The surface this nanobody covers on its target, a DUF6538 domain-containing protein from Aquitalea sp. LB_tupeE, takes in one face of a charged helix, a neighbouring strand and loop, and part of a second helix. Nothing here has been assayed: the structures and every effect on binding are a model's predictions.

The target sequence: MSKTAHVVRRGAVYYYRLRVPADLLEHYGKDEIIFSLKTKDAAEAKLKAADEGLRLQGEFSVLRQAMKANLVSGLTP

The starting nanobody: DVQLVESGGGLVQPGGSLRLSCAYSGSGITLKAADWYRQAPGKERELVAGIYIFQSRSADSTNYADSVKGRFTISRDSAKNTVYLQMNSLKPEDTAVYYCNADFYIPYSIESYWGQGTQVTVSS

Co-folded model of the target and the binder:
């Protein structure tokens, strides 16, 4: 499977599958994010996966920024 | 806790209409997708209609089983935390228990839930 798609097929249905980045494992409490895209159509799966990927990258960015702020705050007080 | 509660089922004559509601509640949840399934006696549960909510687009994606296209419409009202199934031109073969299934974004997770079901009976 191409890493850029993050789409896997389980039987006839497509799933989103992404390995949790090492720096975020503690926050997610699991090593893999996987869920159904609720479609049997490859083109629709690609559209849904792209949307989910954008949401997750935003979530990772916010979480990483919060982690940096906590390190600076912990040094200040 | 996340809860899904279906309502709106009942007895209706052929050609009639019903609107099913799937009201959801819970702390810190955002609706990602919802589906209506149905199960008639002696048959396997089947997907009837689905709605998928894009984060980066304004329009929802909807899909329908061939047997209900043009007669059923799935929709949602975010202000009321409710997903609807408008069922028009009902036929005896639409008789089934209808189940709501919904996926939610929860902090650092995506989780799926089922309602208890609501009976729809189409009969003279």
């Amino acid at each position: 499977m191409s890493k850029t798609a993050h789409v896997v097929r389980r039987g006839a249905v497509y799933y989103y599958r992404l390995r949790v980045p090492a720096d975020l494992l503690e926050h997610y409490g699991k090593d893999e994010i996987i869920f159904s895209l609720k479609t049997k159509d490859a083109a629709e799966a690609k559209l849904k996966a792209a949307d989910e990927g954008l949401r997750l990258q935003g979530e990772f960015s916010v979480l990483r920024q919060a982690m940096k702020a906590n390190l600076v705050s912990g040094l200040t007080p | 806790d996340v809860q899904l509660v279906e309502s709106g089922g009942g007895l209706v004559q052929p050609g009639g209409s019903l609107r099913l509601s799937c009201a959801y509640s819970g702390s810190g949840i955002t609706l990602k997708a919802a589906d209506w399934y149905r199960q008639a006696p002696g048959k396997e549960r089947e997907l009837v209609a689905g709605i998928y909510i894009f984060q980066s687009r304004s329009a929802d994606s909807t899909n329908y089983a061939d047997s209900v296209k043009g007669r059923f419409t799935i929709s949602r009202d975010s202000a009321k935390n409710t997903v609807y199934l408008q069922m028009n031109s009902l036929k005896p073969e639409d008789t089934a228990v209808y189940y709501c299934n919904a996926d939610f974004y929860i902090p650092y997770s995506i989780e799926s839930y089922w309602g208890q079901g609501t009976q729809v009976t189409v009969s003279s």

Residues are numbered sequentially along each chain, not by an antibody scheme. Each step makes one mutation in the binder and compares it with the reference, the best design so far.

The binder's Y108, in CDR3, rests against the target's H27, Y28 and L63. Is the Y108D variant a tighter or a looser binder than the reference? Looser, the model predicts. Aspartate keeps contact with H27 and hydrogen-bonds to it, but gives up Y28 and L63 and brings a negative charge near the target's E59. Lost packing and repulsion probably outweigh the new bond.

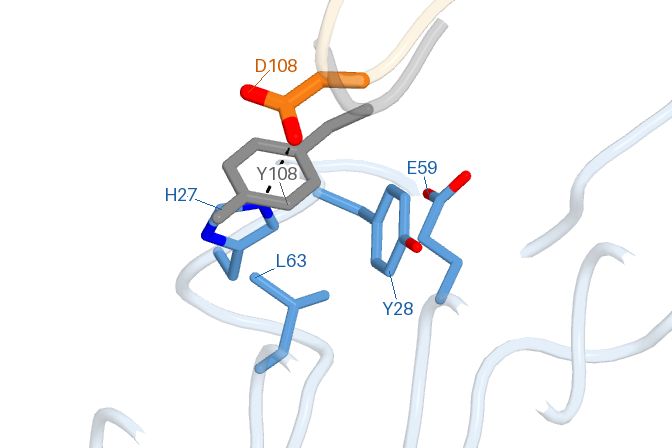
Y108D near the target's H27, Y28, E59 and L63, with the old side chain gray, the new one orange and the target's residues blue. The close-ups each come from a single predicted structure, whose polar contacts are dashed; the text counts only contacts that most of the models share.

Does Y108V, an uncharged replacement for the same ring, give the target a stronger partner? No, a far weaker one in the prediction. The model cannot place this variant with confidence, so there are no reliable contacts to explain the drop.

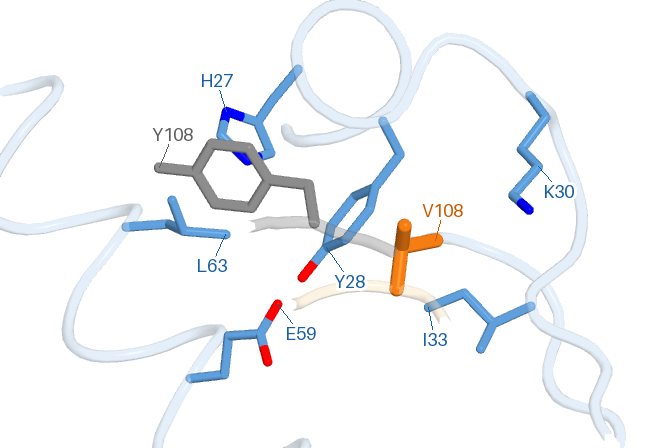
Y108V with the target's H27, Y28, K30, I33, E59 and L63.

In CDR2, the binder's R57 only grazes the target's L47. Is it true that the R57I variant and the reference bind about equally? True, as modelled. Isoleucine finds no lasting contact, and the binder's Q55 and Y108 slip off the target's R55 and H27, respectively, at no evident cost. Position 57 seems peripheral, and arginine stays.

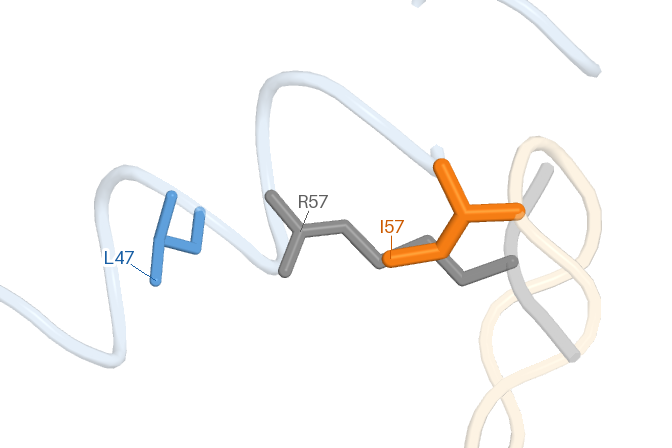
R57I beside the target's L47.

Nearby, the binder's F54 lies on L47, K48 and D51 of the target's charged helix. Does F54L raise binding? It does, by the model's estimate, and the variant becomes the reference. Leucine keeps K48 and D51 and lets go of L47, while the binder's Y52 gains packing against the target's L37 and K38. The smaller side chain may let CDR2 settle more closely.

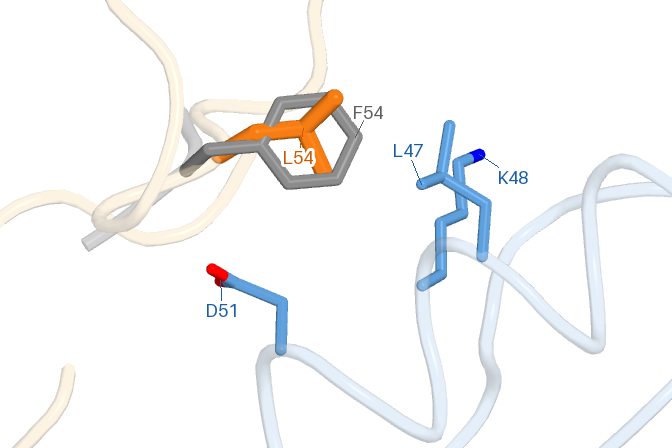
F54L against the target's L47, K48 and D51.

In this reference, the binder's Y108 touches the target's Y28 and L63. Would Y108L be a gain or a loss? Neither one: predicted binding is about level, so tyrosine stays. Leucine reaches both residues and H27 as well, which suggests that this patch has no particular need for an aromatic ring.

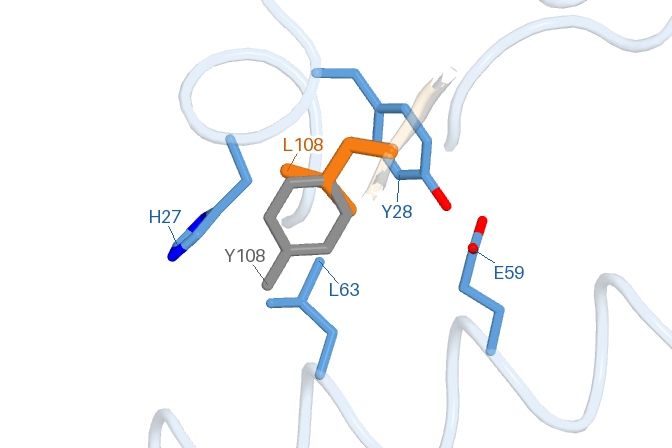
Y108L among the target's H27, Y28, E59 and L63.

The binder's S56, in CDR2, hydrogen-bonds to the target's D51 through both backbone and side chain. With S56P, would the complex be more or less stable? Much less stable, the model says. Proline holds no consistent contact with the target. It has neither a hydroxyl nor a backbone NH to offer a carboxylate, and its rigid ring may also bend the loop.

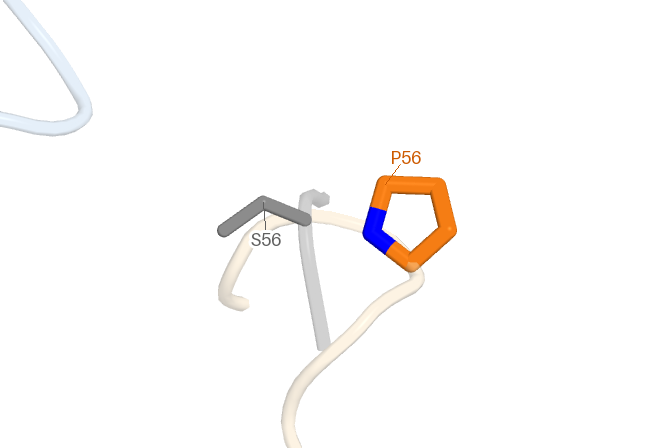
S56P, with the old binder laid onto the new pose and no target residue close enough to draw.

Now Y108V is tried with L54 in place, replacing the tyrosine that contacts the target's Y28 and L63. Is this variant tighter or looser than the reference? Far looser, as computed. Valine touches the target's H27 and Y28 and makes a backbone hydrogen bond to K30, but misses L63. Since leucine is tolerated, valine's branching right next to the backbone may be what suits this loop poorly.

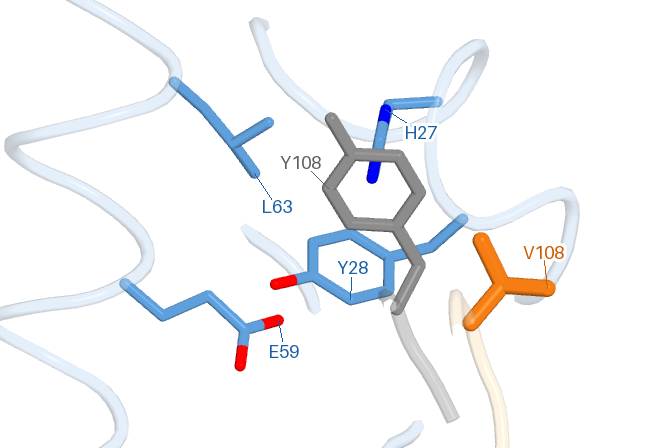
Y108V near the target's H27, Y28, E59 and L63.

Further along CDR3, the binder's I110 leans on F35 in the target's strand. Does I110V give the target a stronger partner? Yes, a stronger one is predicted, and it takes over as the reference. Valine still meets F35, and new hydrogen bonds link the binder's N101 to the target's K38 and the backbone of the binder's Y108 to the target's K30. Trimming one carbon plausibly lets the loop sit better while keeping its hydrophobic contact.

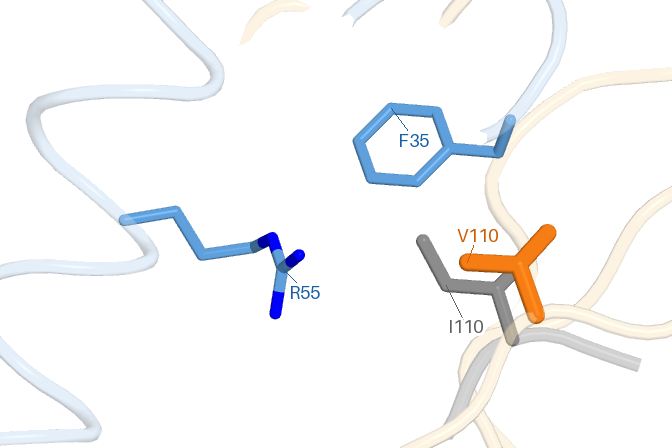
I110V with the target's F35 and R55.

The binder's Y52, in CDR2, nestles against the target's L37, K38 and K48 and hydrogen-bonds to its E52. Is it true that Y52W leaves binding about equal? False; the variant is predicted to bind far worse. Tryptophan keeps the packing and adds the target's F35, but the bond to E52 goes. Around the target's K38, the binder's D35 gains packing while A33 and D103 lose it, and the binder's K32 loses its hydrogen bond to the backbone of the target's S36. The larger ring seems to unsettle its neighbours as well as forfeiting a polar anchor.

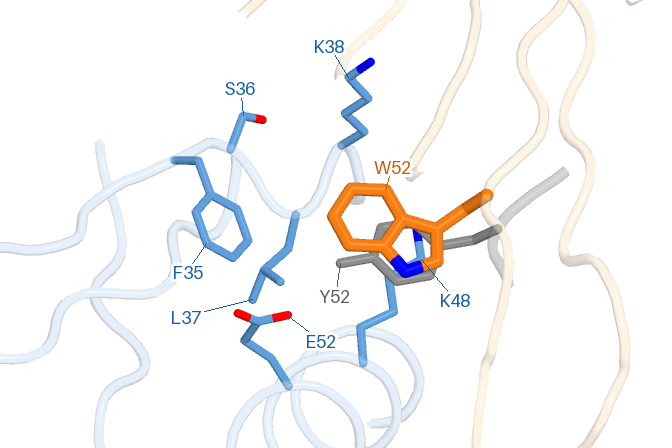
Y52W among the target's F35, S36, L37, K38, K48 and E52.

Y52F keeps the ring that lies on the target's L37, K38 and K48 and removes the hydroxyl that reaches E52. Does it raise binding? It doesn't; predicted binding falls sharply, and no convincing pose emerges. With only an oxygen removed, the likeliest reading is that the hydrogen bond to E52 is central.

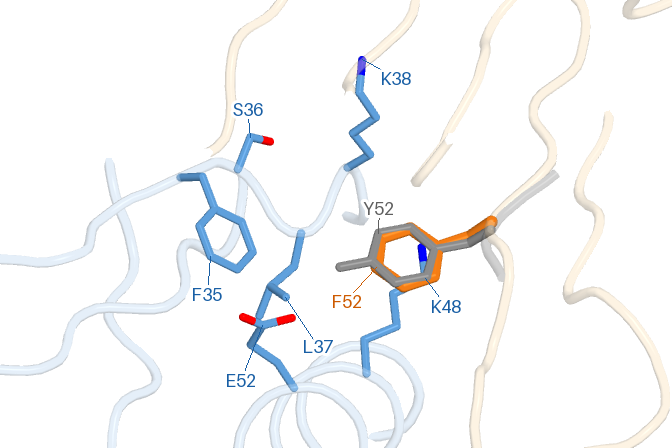
Y52F with the target's F35, S36, L37, K38, K48 and E52.

The binder's L54 sits on the target's K48 and D51. Would L54F, restoring the original residue, be a gain or a loss? A predicted loss. Phenylalanine regains the target's L47, but the binder's Y52 comes away from L37 and K38. This mirrors the earlier swap and supports the idea that leucine helps by letting Y52 seat well.

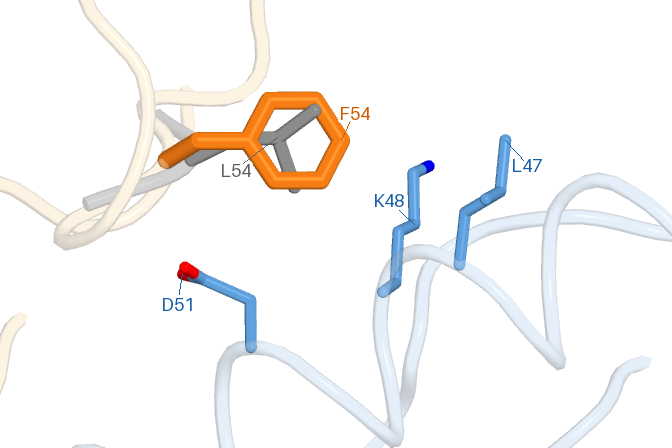
L54F against the target's L47, K48 and D51.

Y52R puts a positive charge in place of the tyrosine that bonds to the target's E52 and packs against L37, K38 and K48. Would the complex be more or less stable? Far less stable in the model, which finds no dependable pose. Arginine could in principle pair with E52, but it lacks tyrosine's shape and would probably sit uncomfortably near the two lysines.

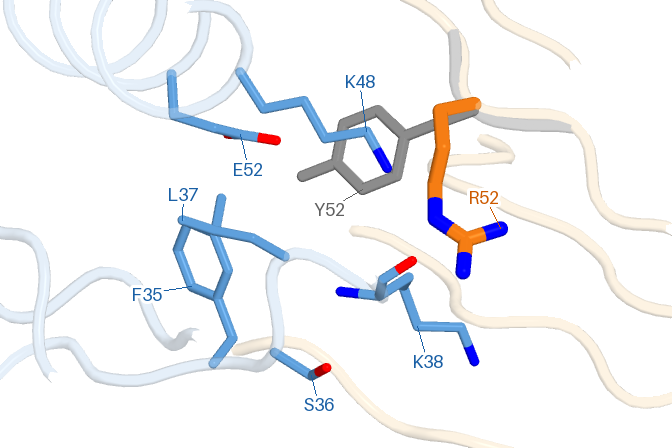
Y52R, laid onto the earlier design's pose, with the target's F35, S36, L37, K38, K48 and E52.

In CDR3, the binder's Y105 also hydrogen-bonds to the target's E52, and lies across E52 and R55. Is the Y105D variant tighter or looser? Much looser, by prediction. Aspartate forms a salt bridge with R55, but loses E52 and lands near the target's like-charged E59. The binder's K32 also trades its bond to the target's S36 backbone for a salt bridge with E52. These ion pairs apparently cannot replace the ring and hydroxyl.

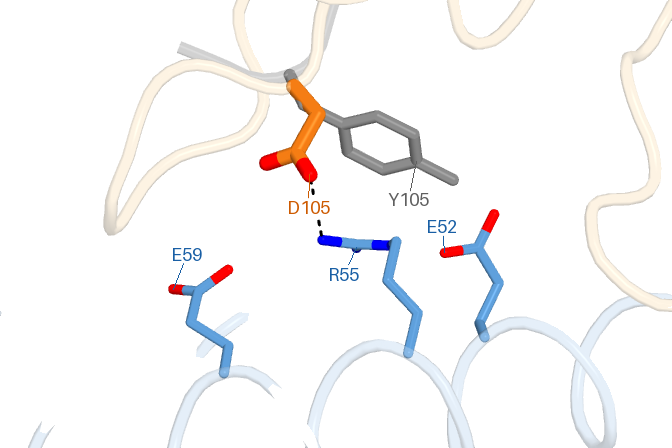
Y105D facing the target's E52, R55 and E59.

Does Y105K, with the opposite charge replacing that tyrosine on the target's E52 and R55, make a stronger partner? No, the model expects a far weaker one. Lysine pairs with the target's E59 but presses against the positive R55, and the binder's K32 makes the same trade. Either charge meets both a partner and a rival here, and neither keeps the bond to E52, which likely explains why neutral tyrosine does better.

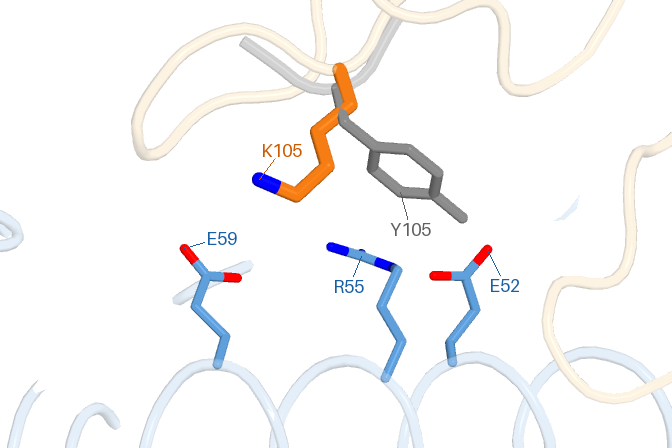
Y105K facing the target's E52, R55 and E59.

The binder's Y108 currently touches the target's Y28 and L63, with a backbone hydrogen bond to K30. Is it true that the Y108G variant and the reference bind about equally? False; the variant is predicted to bind better and becomes the reference. Glycine merely brushes the target's Y28, K30, E32, I33 and I34, while the binder's P107 moves onto Y28. The binder's N101 loses its hydrogen bond to the target's K38, and D103 its packing there. Contacts alone don't explain the gain. Glycine may allow a loop shape that other residues resist, valine especially.

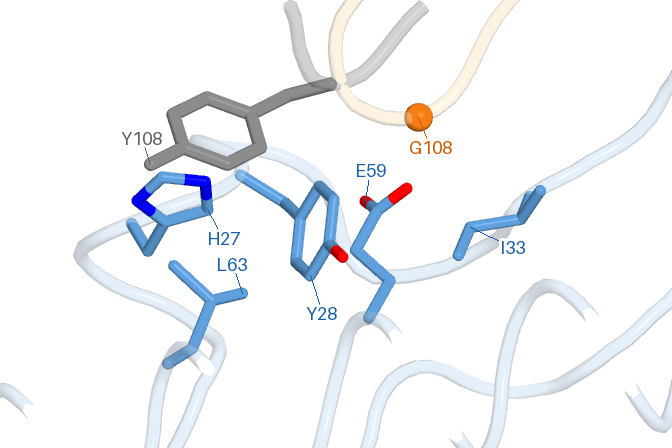
Y108G with the target's H27, Y28, I33, E59 and L63.

In CDR1, the binder's A33 tucks against the target's K38. Does A33P raise binding? It doesn't; the prediction is far lower, with no trustworthy pose. Proline may distort the stretch that positions the binder's K32 and D35, though there are no firm contacts to confirm this. Alanine stays.

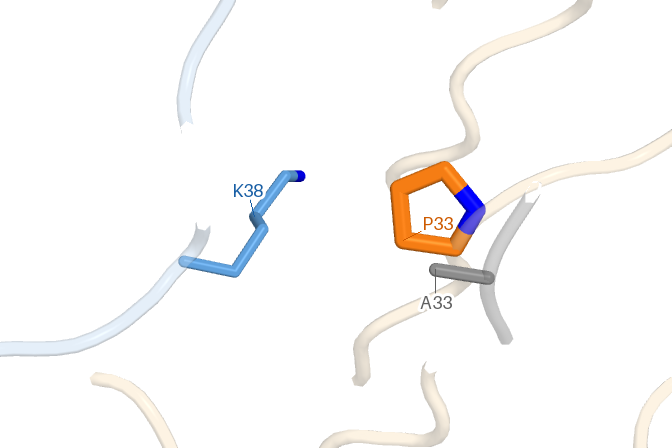
A33P beside the target's K38.

The best design carries F54L, I110V and Y108G. It is predicted to bind far better than the starting nanobody, with a confidently modelled interface.

Its sequence: DVQLVESGGGLVQPGGSLRLSCAYSGSGITLKAADWYRQAPGKERELVAGIYILQSRSADSTNYADSVKGRFTISRDSAKNTVYLQMNSLKPEDTAVYYCNADFYIPGSVESYWGQGTQVTVSS

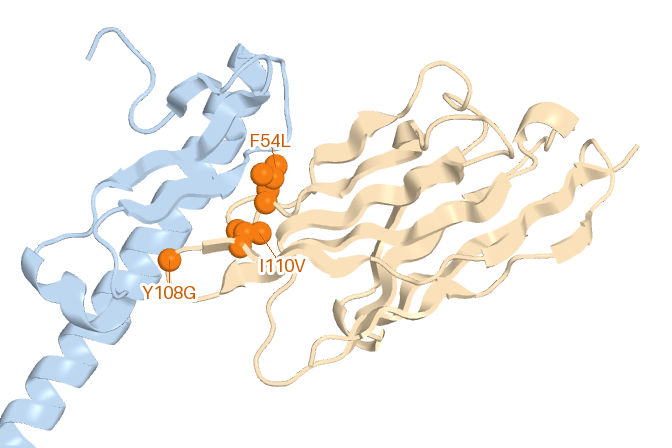
The whole final complex, with the target pale blue, the binder pale orange and the side chains that differ from the start shown as orange spheres.

For this target, the predictions favor tyrosines at binder positions 52 and 105, both hydrogen-bonded to the target's E52, and serine at 56, which joins the backbone of Q55 in holding the target's D51. Alanine at 33 lies against the target's K38, which forms salt bridges with the binder's D35 and D103, though those aspartates were never varied. Around this core, smaller side chains are favored: leucine at 54 on the helix, valine at 110 on the target's F35, and glycine at 108, with the binder's P107 covering the target's Y28. Position 57 looks more forgiving. The predictions argue against proline at 33 or 56, valine or aspartate at 108, either charge at 105, and replacing Y52 even with another aromatic residue.